# Nanobody edits at a helical face of ComFB

A lysine on one helix of the bacterial competence protein ComFB meets all three binding loops of the starting nanobody. CDR1 rests against it, CDR2 hydrogen-bonds to its backbone, and the main chain of CDR3 forms further hydrogen bonds with it. All structures and changes in binding described here are computed, not measured.

Target sequence: MELYNYMEEVVYRYVDEVLKKFDNEVCKCEKCRLDIIALALNNLPPRYTVTEKGKLFTKVKEMESQYGVDIIREITKAIEVVSKKPRHDC

Starting nanobody: QVQLQESGGGLVQAGGSLRLSCTTSGFTDYIIAISWFRQAPGEEREFVGRIMYFTGRTRYADSVKGRFTISRDNAKNTFYLQMNSLKTEDTAVYYCAADVFGYDGDYWGQGTQVTVSS

A model of the two together, with the target as the first chain:
């Protein structure tokens, strides 16, 4: 039994798929990627639960069906914010 | 599945204006962006402009910047390409395309012809 925030799990899974749609338009370095994830999570409600690690994927799928569009929206917004303030070498 | 249909093409005199429409239907919840492309005979398909679905942010190819504007209706199922100060070089088949989360390809319309006469 461990404590999880399902929103983190879904955002980690979604961010790379959303970034694919920005292809060569934005920086995809690890620093920018983490900044995007953090900003998106700060604009999404946390979803904490206690569960077994083996059941985590099923719980994440339930959150995707309920919040998928909201998560994609906040990731998209976060990408645009982070890309407007580029790191010098990104 | 997302389906796209362009309309509004036609013949227009140089210096004139034309507005194209891209109507989206089907499962549109995961659209990330709508892009406009054009292809003149014997040429490769050229990027024209893009609008982000959730933020409305736009960007344009240098060749059309300041003359073309992308917008969307209040119902958010139709996207427009307003083309002003048209040149004969703008003659092409214009396509709209959707970038959809979870799909590695693009969904494309069938295109609409724009012909700019001198």
């Amino acid at each position: 039994m461990e404590l999880y925030n399902y929103m983190e799990e879904v955002v980690y899974r979604y961010v790379d798929e959303v970034l694919k749609k920005f292809d060569n338009e934005v920086c995809k370095c690890e620093k920018c990627r983490l900044d995007i994830i953090a900003l998106a999570l700060n604009n999404l409600p946390p979803r904490y639960t206690v569960t077994e690690k083996g059941k985590l994927f099923t719980k994440v799928k339930e959150m995707e069906s309920q919040y998928g569009v909201d998560i994609i929206r906040e990731i998209t917004k976060a990408i645009e914010v982070v890309s407007k303030k580029p790191r010098h070498d990104c | 599945q997302v389906q796209l249909q362009e309309s509004g093409g036609g013949l227009v005199q140089a210096g004139g204006s034309l507005r194209l429409s891209c109507t989206t239907s089907g499962f549109t919840d995961y659209i990330i962006a709508i892009s406009w492309f054009r292809q003149a005979p014997g040429e490769e398909r050229e990027f024209v402009g893009r609008i982000m679905y959730f933020t409305g942010r736009t960007r344009y190819a240098d060749s059309v910047k300041g003359r073309f504007t992308i917008s969307r209706d209040n119902a958010k199922n139709t996207f427009y390409l307003q083309m002003n100060s048209l040149k004969t070089e703008d003659t092409a088949v214009y396509y709209c395309a959707a970038d959809v989360f979870g799909y590695d390809g693009d969904y494309w319309g069938q295109g609409t012809q724009v012909t700019v006469s001198s």

Numbering is sequential along each chain and follows no antibody scheme. ComFB residues carry the label "target", so the lysine is target Lys21, and unlabelled residues belong to the nanobody. Each trial edits the parent sequence, meaning the best design up to that point, and is compared with it.

## The margins of CDR1 and CDR3

Trial 1 makes the edit Ala33→Leu in CDR1, where the alanine has no persistent contact with the target. In silico, the variant's affinity declines relative to the parent sequence, and the edit is dropped. The leucine variant cannot be placed reliably on the target, so no contacts are available to explain the loss.

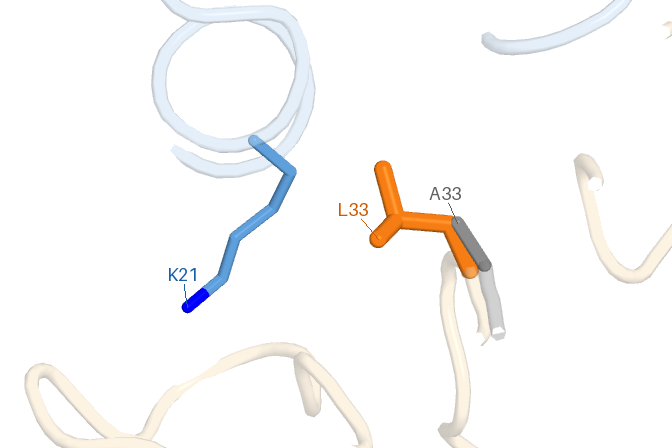
Ala33→Leu beside target Lys21, with the old side chain in gray, the new one in orange and the target in blue. The close-ups each come from a single predicted structure, whose polar contacts are dashed; a bond that most other predictions lack is treated as absent in the text.

Trial 2 considers Asp106→Pro, at a CDR3 position that also lacks a stable target contact. Predicted affinity is raised, and Pro106 enters the parent sequence. The proline does not engage the target either, but Asp104 no longer lies close to target Glu17. The edit may reshape the loop and ease repulsion between these two acids.

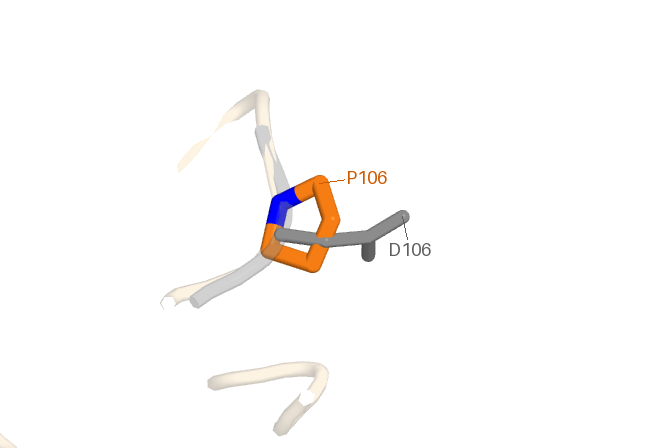
Asp106→Pro, with no target residue near enough to draw.

## CDR2 and the loop flanks

Trial 3 introduces Thr55→Tyr in CDR2. The threonine lies against target Lys77 and Glu80 and hydrogen-bonds to the glutamate. The predicted effect on binding is strongly unfavorable, so Thr55 stays. Tyrosine extends its reach to target Arg73 and Thr76 and hydrogen-bonds to the arginine's backbone, but it gives up the bond to the glutamate. Although Arg50 gains a salt bridge with target Glu25, Phe54 leaves target Val69 and Ile72, and Ile32 also loses the latter. The bulky ring probably displaces its neighbors from this hydrophobic surface.

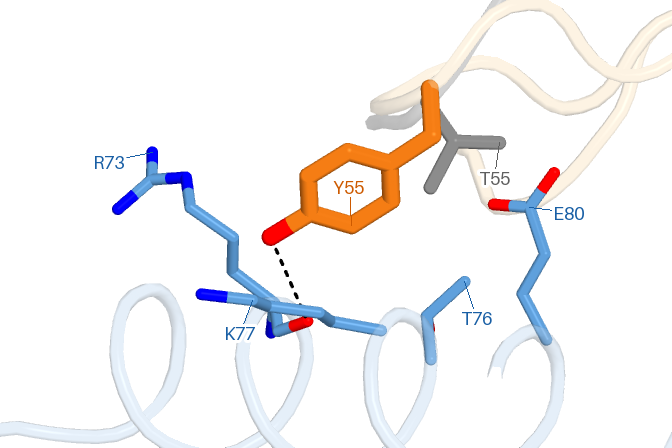
Thr55→Tyr with target Arg73, Thr76, Lys77 and Glu80.

Trial 4 tests Met52→Val, at a CDR2 residue that rests on target Phe22. Swapped into the parent sequence, the edit boosts modelled binding and is carried forward. Valine keeps the contact with target Phe22, and Ile32 now reaches that ring too, while losing target Ile72. A compact, branched side chain plausibly fills this space with less crowding and less flexibility than methionine.

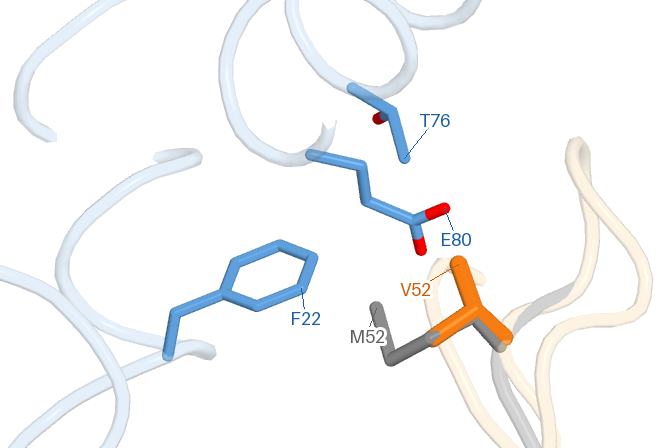
Met52→Val with target Phe22, Thr76 and Glu80.

Trial 5 makes the edit Ile34→Leu at a CDR1 position with no lasting target contact. Computed affinity is on par with that of the parent sequence, which keeps Ile34. Leucine likewise stays out of the interface, consistent with a conservative exchange away from the binding surface.

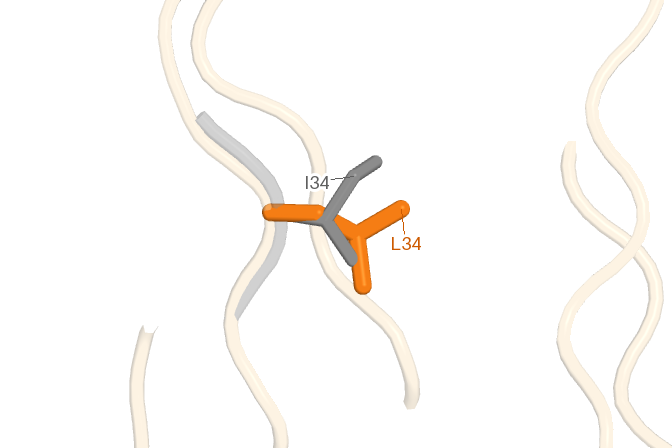
Ile34→Leu, with no target residue in drawing range.

Trial 6 considers Tyr53→Ala in CDR2, where the ring has no regular partner on the target. Predicted affinity is neither raised nor lowered, and the edit is not adopted. Alanine finds no partner either, so the ring appears dispensable despite lying between two contact residues.

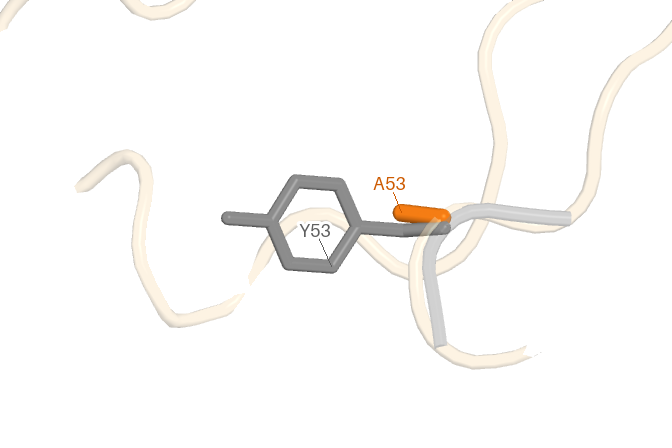
Tyr53→Ala, with no target residue close enough to show.

Trial 7 introduces Gly105→Pro at a CDR3 glycine that does not steadily touch the target. The computed effect on binding is essentially null, and the parent sequence is unchanged. Proline adds no contact, and the loop seems to tolerate its more restricted backbone.

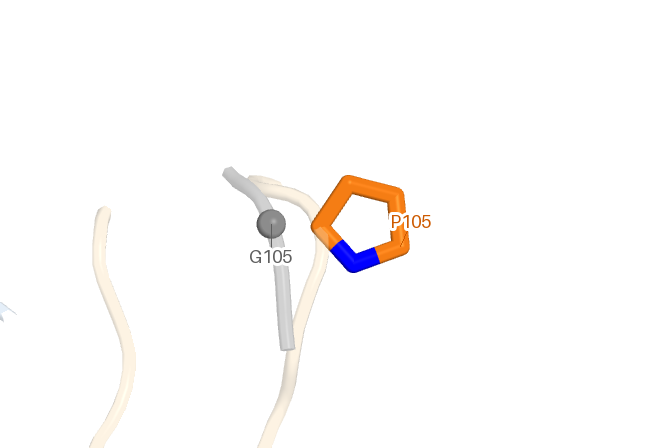
Gly105→Pro, with no target residue near enough to draw.

## The hydrophobic face and its surroundings

Trial 8 tests Phe101→Trp in CDR3. The phenylalanine sits among target Tyr14, Glu17, Val18 and Ile72, bridging two helices. Placed in the parent sequence, the edit impairs predicted binding and is dropped. Tryptophan touches the same residues and adds a hydrogen bond to the backbone of target Tyr14, so the contacts alone do not explain the decline. The larger ring may fit the space less comfortably.

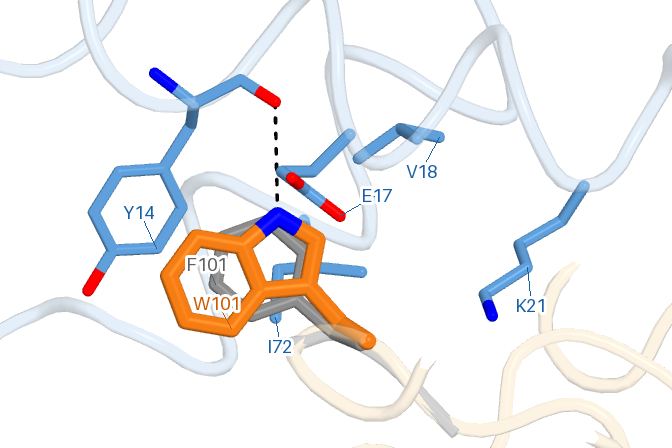
Phe101→Trp with target Tyr14, Glu17, Val18, Lys21 and Ile72.

Trial 9 makes the edit Val52→Ala, shortening the side chain that meets target Phe22. In silico, affinity declines sharply, and Val52 is retained. Alanine loses the aromatic ring and only grazes target Glu80, probably leaving a gap. Taken with trial 4, this suggests that position 52 needs an intermediate size.

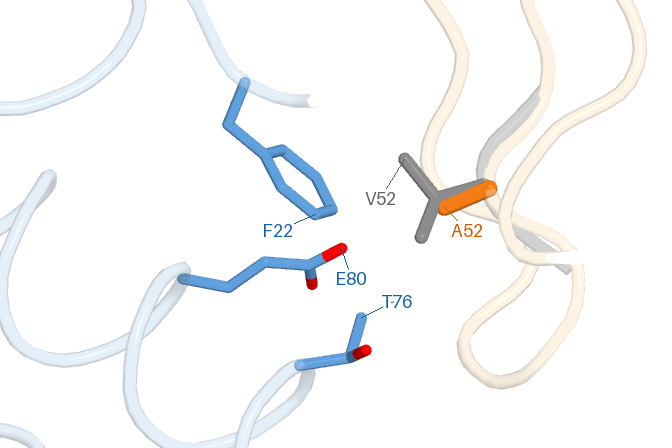
Val52→Ala with target Phe22, Thr76 and Glu80.

Trial 10 considers Phe54→Asp in CDR2, where the ring covers target Val69, Ile72, Arg73 and Thr76. Expected affinity is lowered, so Phe54 stays. Of those partners, aspartate keeps only the arginine, while elsewhere Arg57 gains contact with target Lys84. An acid beside an arginine might look attractive, but no salt bridge appears, and the loss of nonpolar packing is the likely cost.

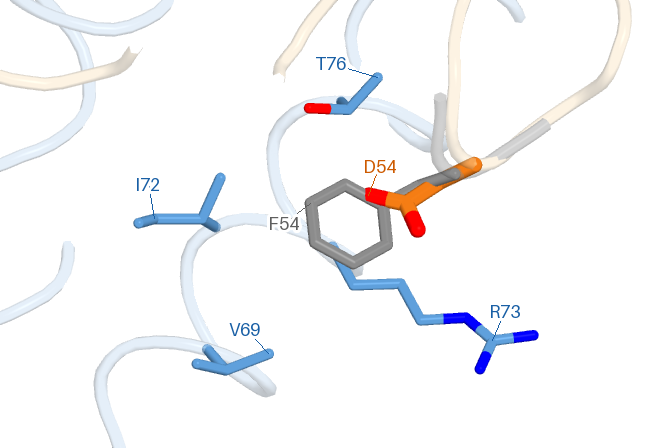
Phe54→Asp with target Val69, Ile72, Arg73 and Thr76.

Trial 11 combines Ala33→Leu/Tyr53→Ala/Tyr103→Asp/Gly105→Pro. Among the old residues, only Tyr103 in CDR3 has a stable target contact, a hydrogen bond from its backbone to target Lys21. The predicted effect on binding is favorable, and all four edits enter the parent sequence.

Leu33 now lies against target Phe22, Asp103 preserves the backbone bond to target Lys21, and Ala53 and Pro105 stay off the interface. Ile32 regains target Ile72, and the Gly102 backbone hydrogen-bonds to target Glu17, while Arg50 loses its bond to the backbone of target Lys21. Added hydrophobic packing and an acid near the lysine could both help, but no single edit can be credited. Leu33 now has Val52 as a neighbor on target Phe22, whereas in trial 1 position 52 holds methionine, and this may explain the different outcomes.

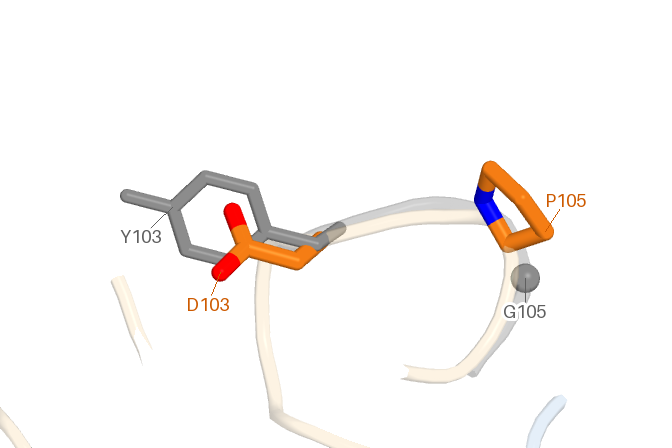
Tyr103→Asp/Gly105→Pro, with no target residue close enough to draw.

## The CDR2 contact surface

Trial 12 repeats Phe54→Asp in the new background, where the ring still spans target Val69, Ile72, Arg73 and Thr76. Swapped into this parent sequence, the edit again impairs modelled binding and is dropped. Aspartate holds only target Arg73, and a new contact between Asp29 and target Val69 evidently does not compensate. The agreement between backgrounds supports a need for broad nonpolar coverage here.

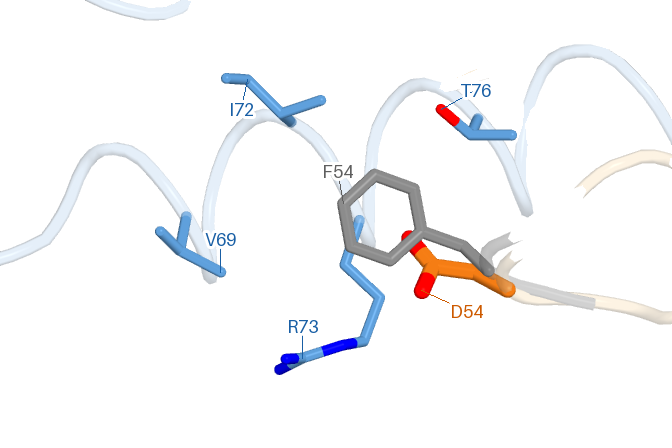
Phe54→Asp with target Val69, Ile72, Arg73 and Thr76.

Trial 13 makes the reversion Val52→Met, where valine now touches target Phe22 and Glu80. Computed affinity falls far below that of the parent sequence, which keeps Val52. Methionine still reaches target Phe22, but both Ile32 and Leu33 lose that ring, and Ile32 also loses target Ile72. The longer side chain probably crowds CDR1 away, which would also fit the decline when Leu33 is paired with Met52 in trial 1.

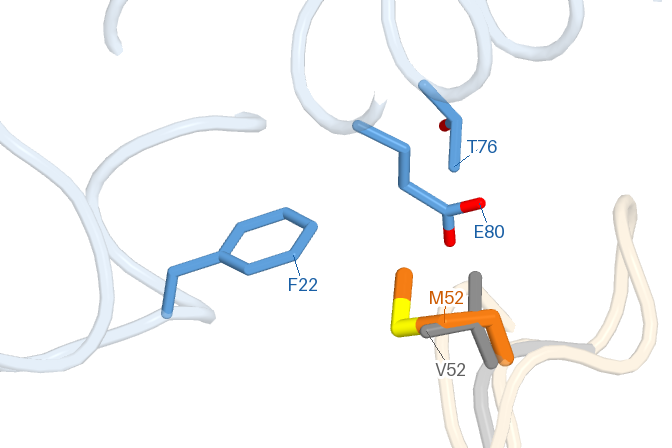
Val52→Met with target Phe22, Thr76 and Glu80.

Trial 14 considers Thr55→Arg, replacing the residue that contacts target Lys77 and hydrogen-bonds to target Glu80. Predicted affinity is lowered, and Thr55 remains. Arginine forms a salt bridge with the glutamate but brings its positive charge close to the lysine. Phe54 also trades target Val69 and Ile72 for target Lys77. Tyrosine at position 55 costs Phe54 the same hydrophobic contacts, so bulk is the likely shared problem, perhaps compounded here by repulsion.

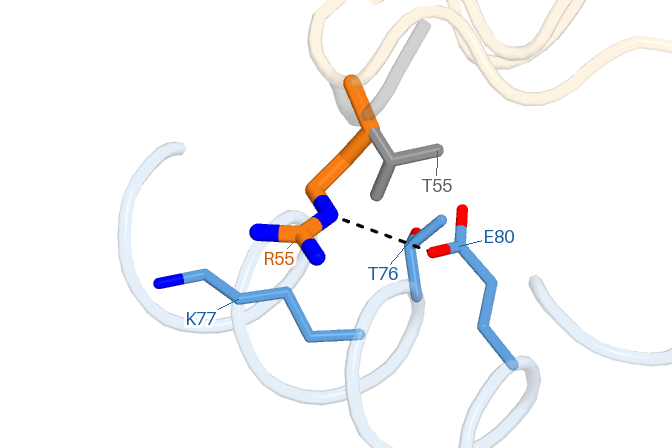
Thr55→Arg with target Thr76, Lys77 and Glu80.

## Around target Val69 and Ile72

Trial 15 introduces Phe101→Ile at the ring lodged among target Tyr14, Glu17, Val18 and Ile72. The modelled effect on binding is unfavorable, and Phe101 is kept. Isoleucine retains these partners, but the CDR1 contacts shift. Ile32 loses target Val18 and Ile72, while Asp29 picks up target Val69 and Tyr30 picks up target Gly68. Since both a larger ring and a smaller aliphatic group fall short, the site seems to select for the size and flat shape of phenylalanine.

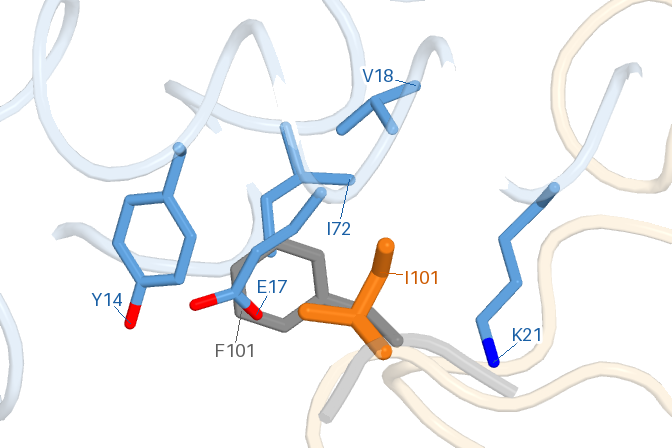
Phe101→Ile with target Tyr14, Glu17, Val18, Lys21 and Ile72.

Trial 16 tests Phe54→Tyr, adding a hydroxyl to the ring that lies over target Val69, Ile72, Arg73 and Thr76. In the parent sequence, the edit does not appreciably alter predicted binding, and it is not adopted. Tyrosine keeps all of these partners except the valine, and Leu33 gains contact with target Lys21. The contrast with aspartate suggests that the aromatic surface is what matters at position 54.

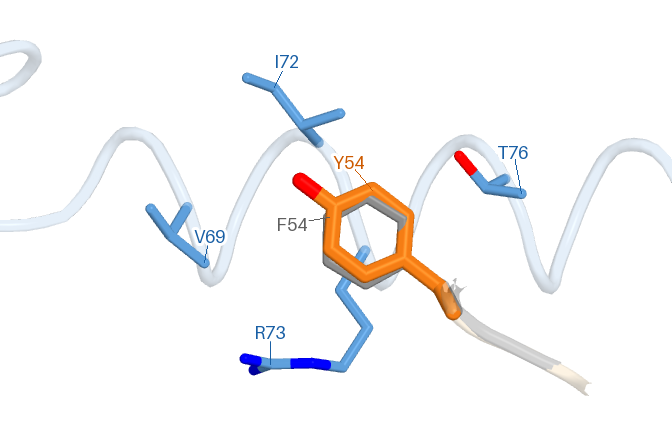
Phe54→Tyr with target Val69, Ile72, Arg73 and Thr76.

Trial 17 makes the edit Asp29→Leu in CDR1, where aspartate only brushes target Val69. In silico, affinity is on par with that of the parent sequence, and Asp29 stays. Leucine makes fuller contact with the valine, but this edge of the interface may be too exposed for the added packing to matter.

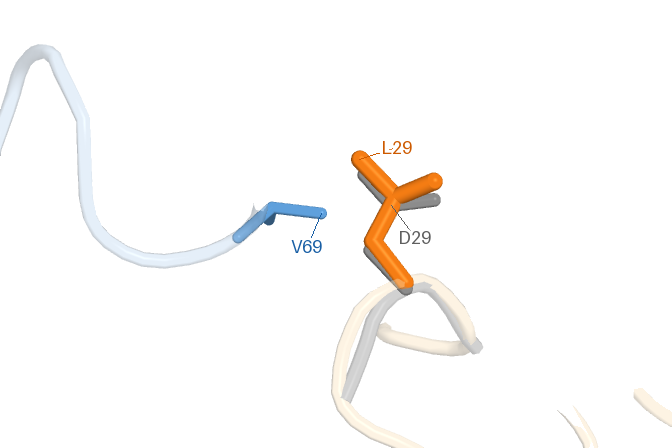
Asp29→Leu with target Val69.

## The complete interface

The best design is the one from trial 11: QVQLQESGGGLVQAGGSLRLSCTTSGFTDYIILISWFRQAPGEEREFVGRIVAFTGRTRYADSVKGRFTISRDNAKNTFYLQMNSLKTEDTAVYYCAADVFGDDPPYWGQGTQVTVSS

It carries Ala33→Leu/Met52→Val/Tyr53→Ala/Tyr103→Asp/Gly105→Pro/Asp106→Pro. Its interface is modelled with confidence, and it is predicted to bind far better than the starting nanobody.

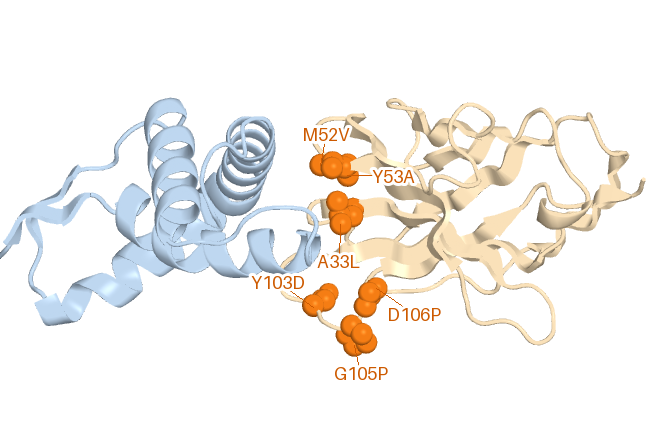
The final complex, with the target in pale blue, the nanobody in pale orange and the side chains that differ from the start as orange spheres.

The predictions favor closely fitted hydrophobic side chains over target Val18, Phe22, Val69 and Ile72. Among the residues tried, that means phenylalanine at position 101, phenylalanine or tyrosine at 54, and valine at 52, which appears to leave room for Ile32 and Leu33 on target Phe22. At position 55 they favor the small threonine, hydrogen-bonded to target Glu80. The best design also has CDR3 backbone bonds to target Glu17 and Lys21, and salt bridges from Arg50 and Arg59 to target Glu25, although no trial isolates these. Proline is preferred to aspartate at 106, possibly because it keeps Asp104 away from target Glu17.

The predictions disfavor methionine or alanine at 52, aspartate at 54, bulky residues at 55, and tryptophan or isoleucine at 101. On this surface, they do not reward a new hydrogen bond or salt bridge that comes at the expense of neighboring hydrophobic packing.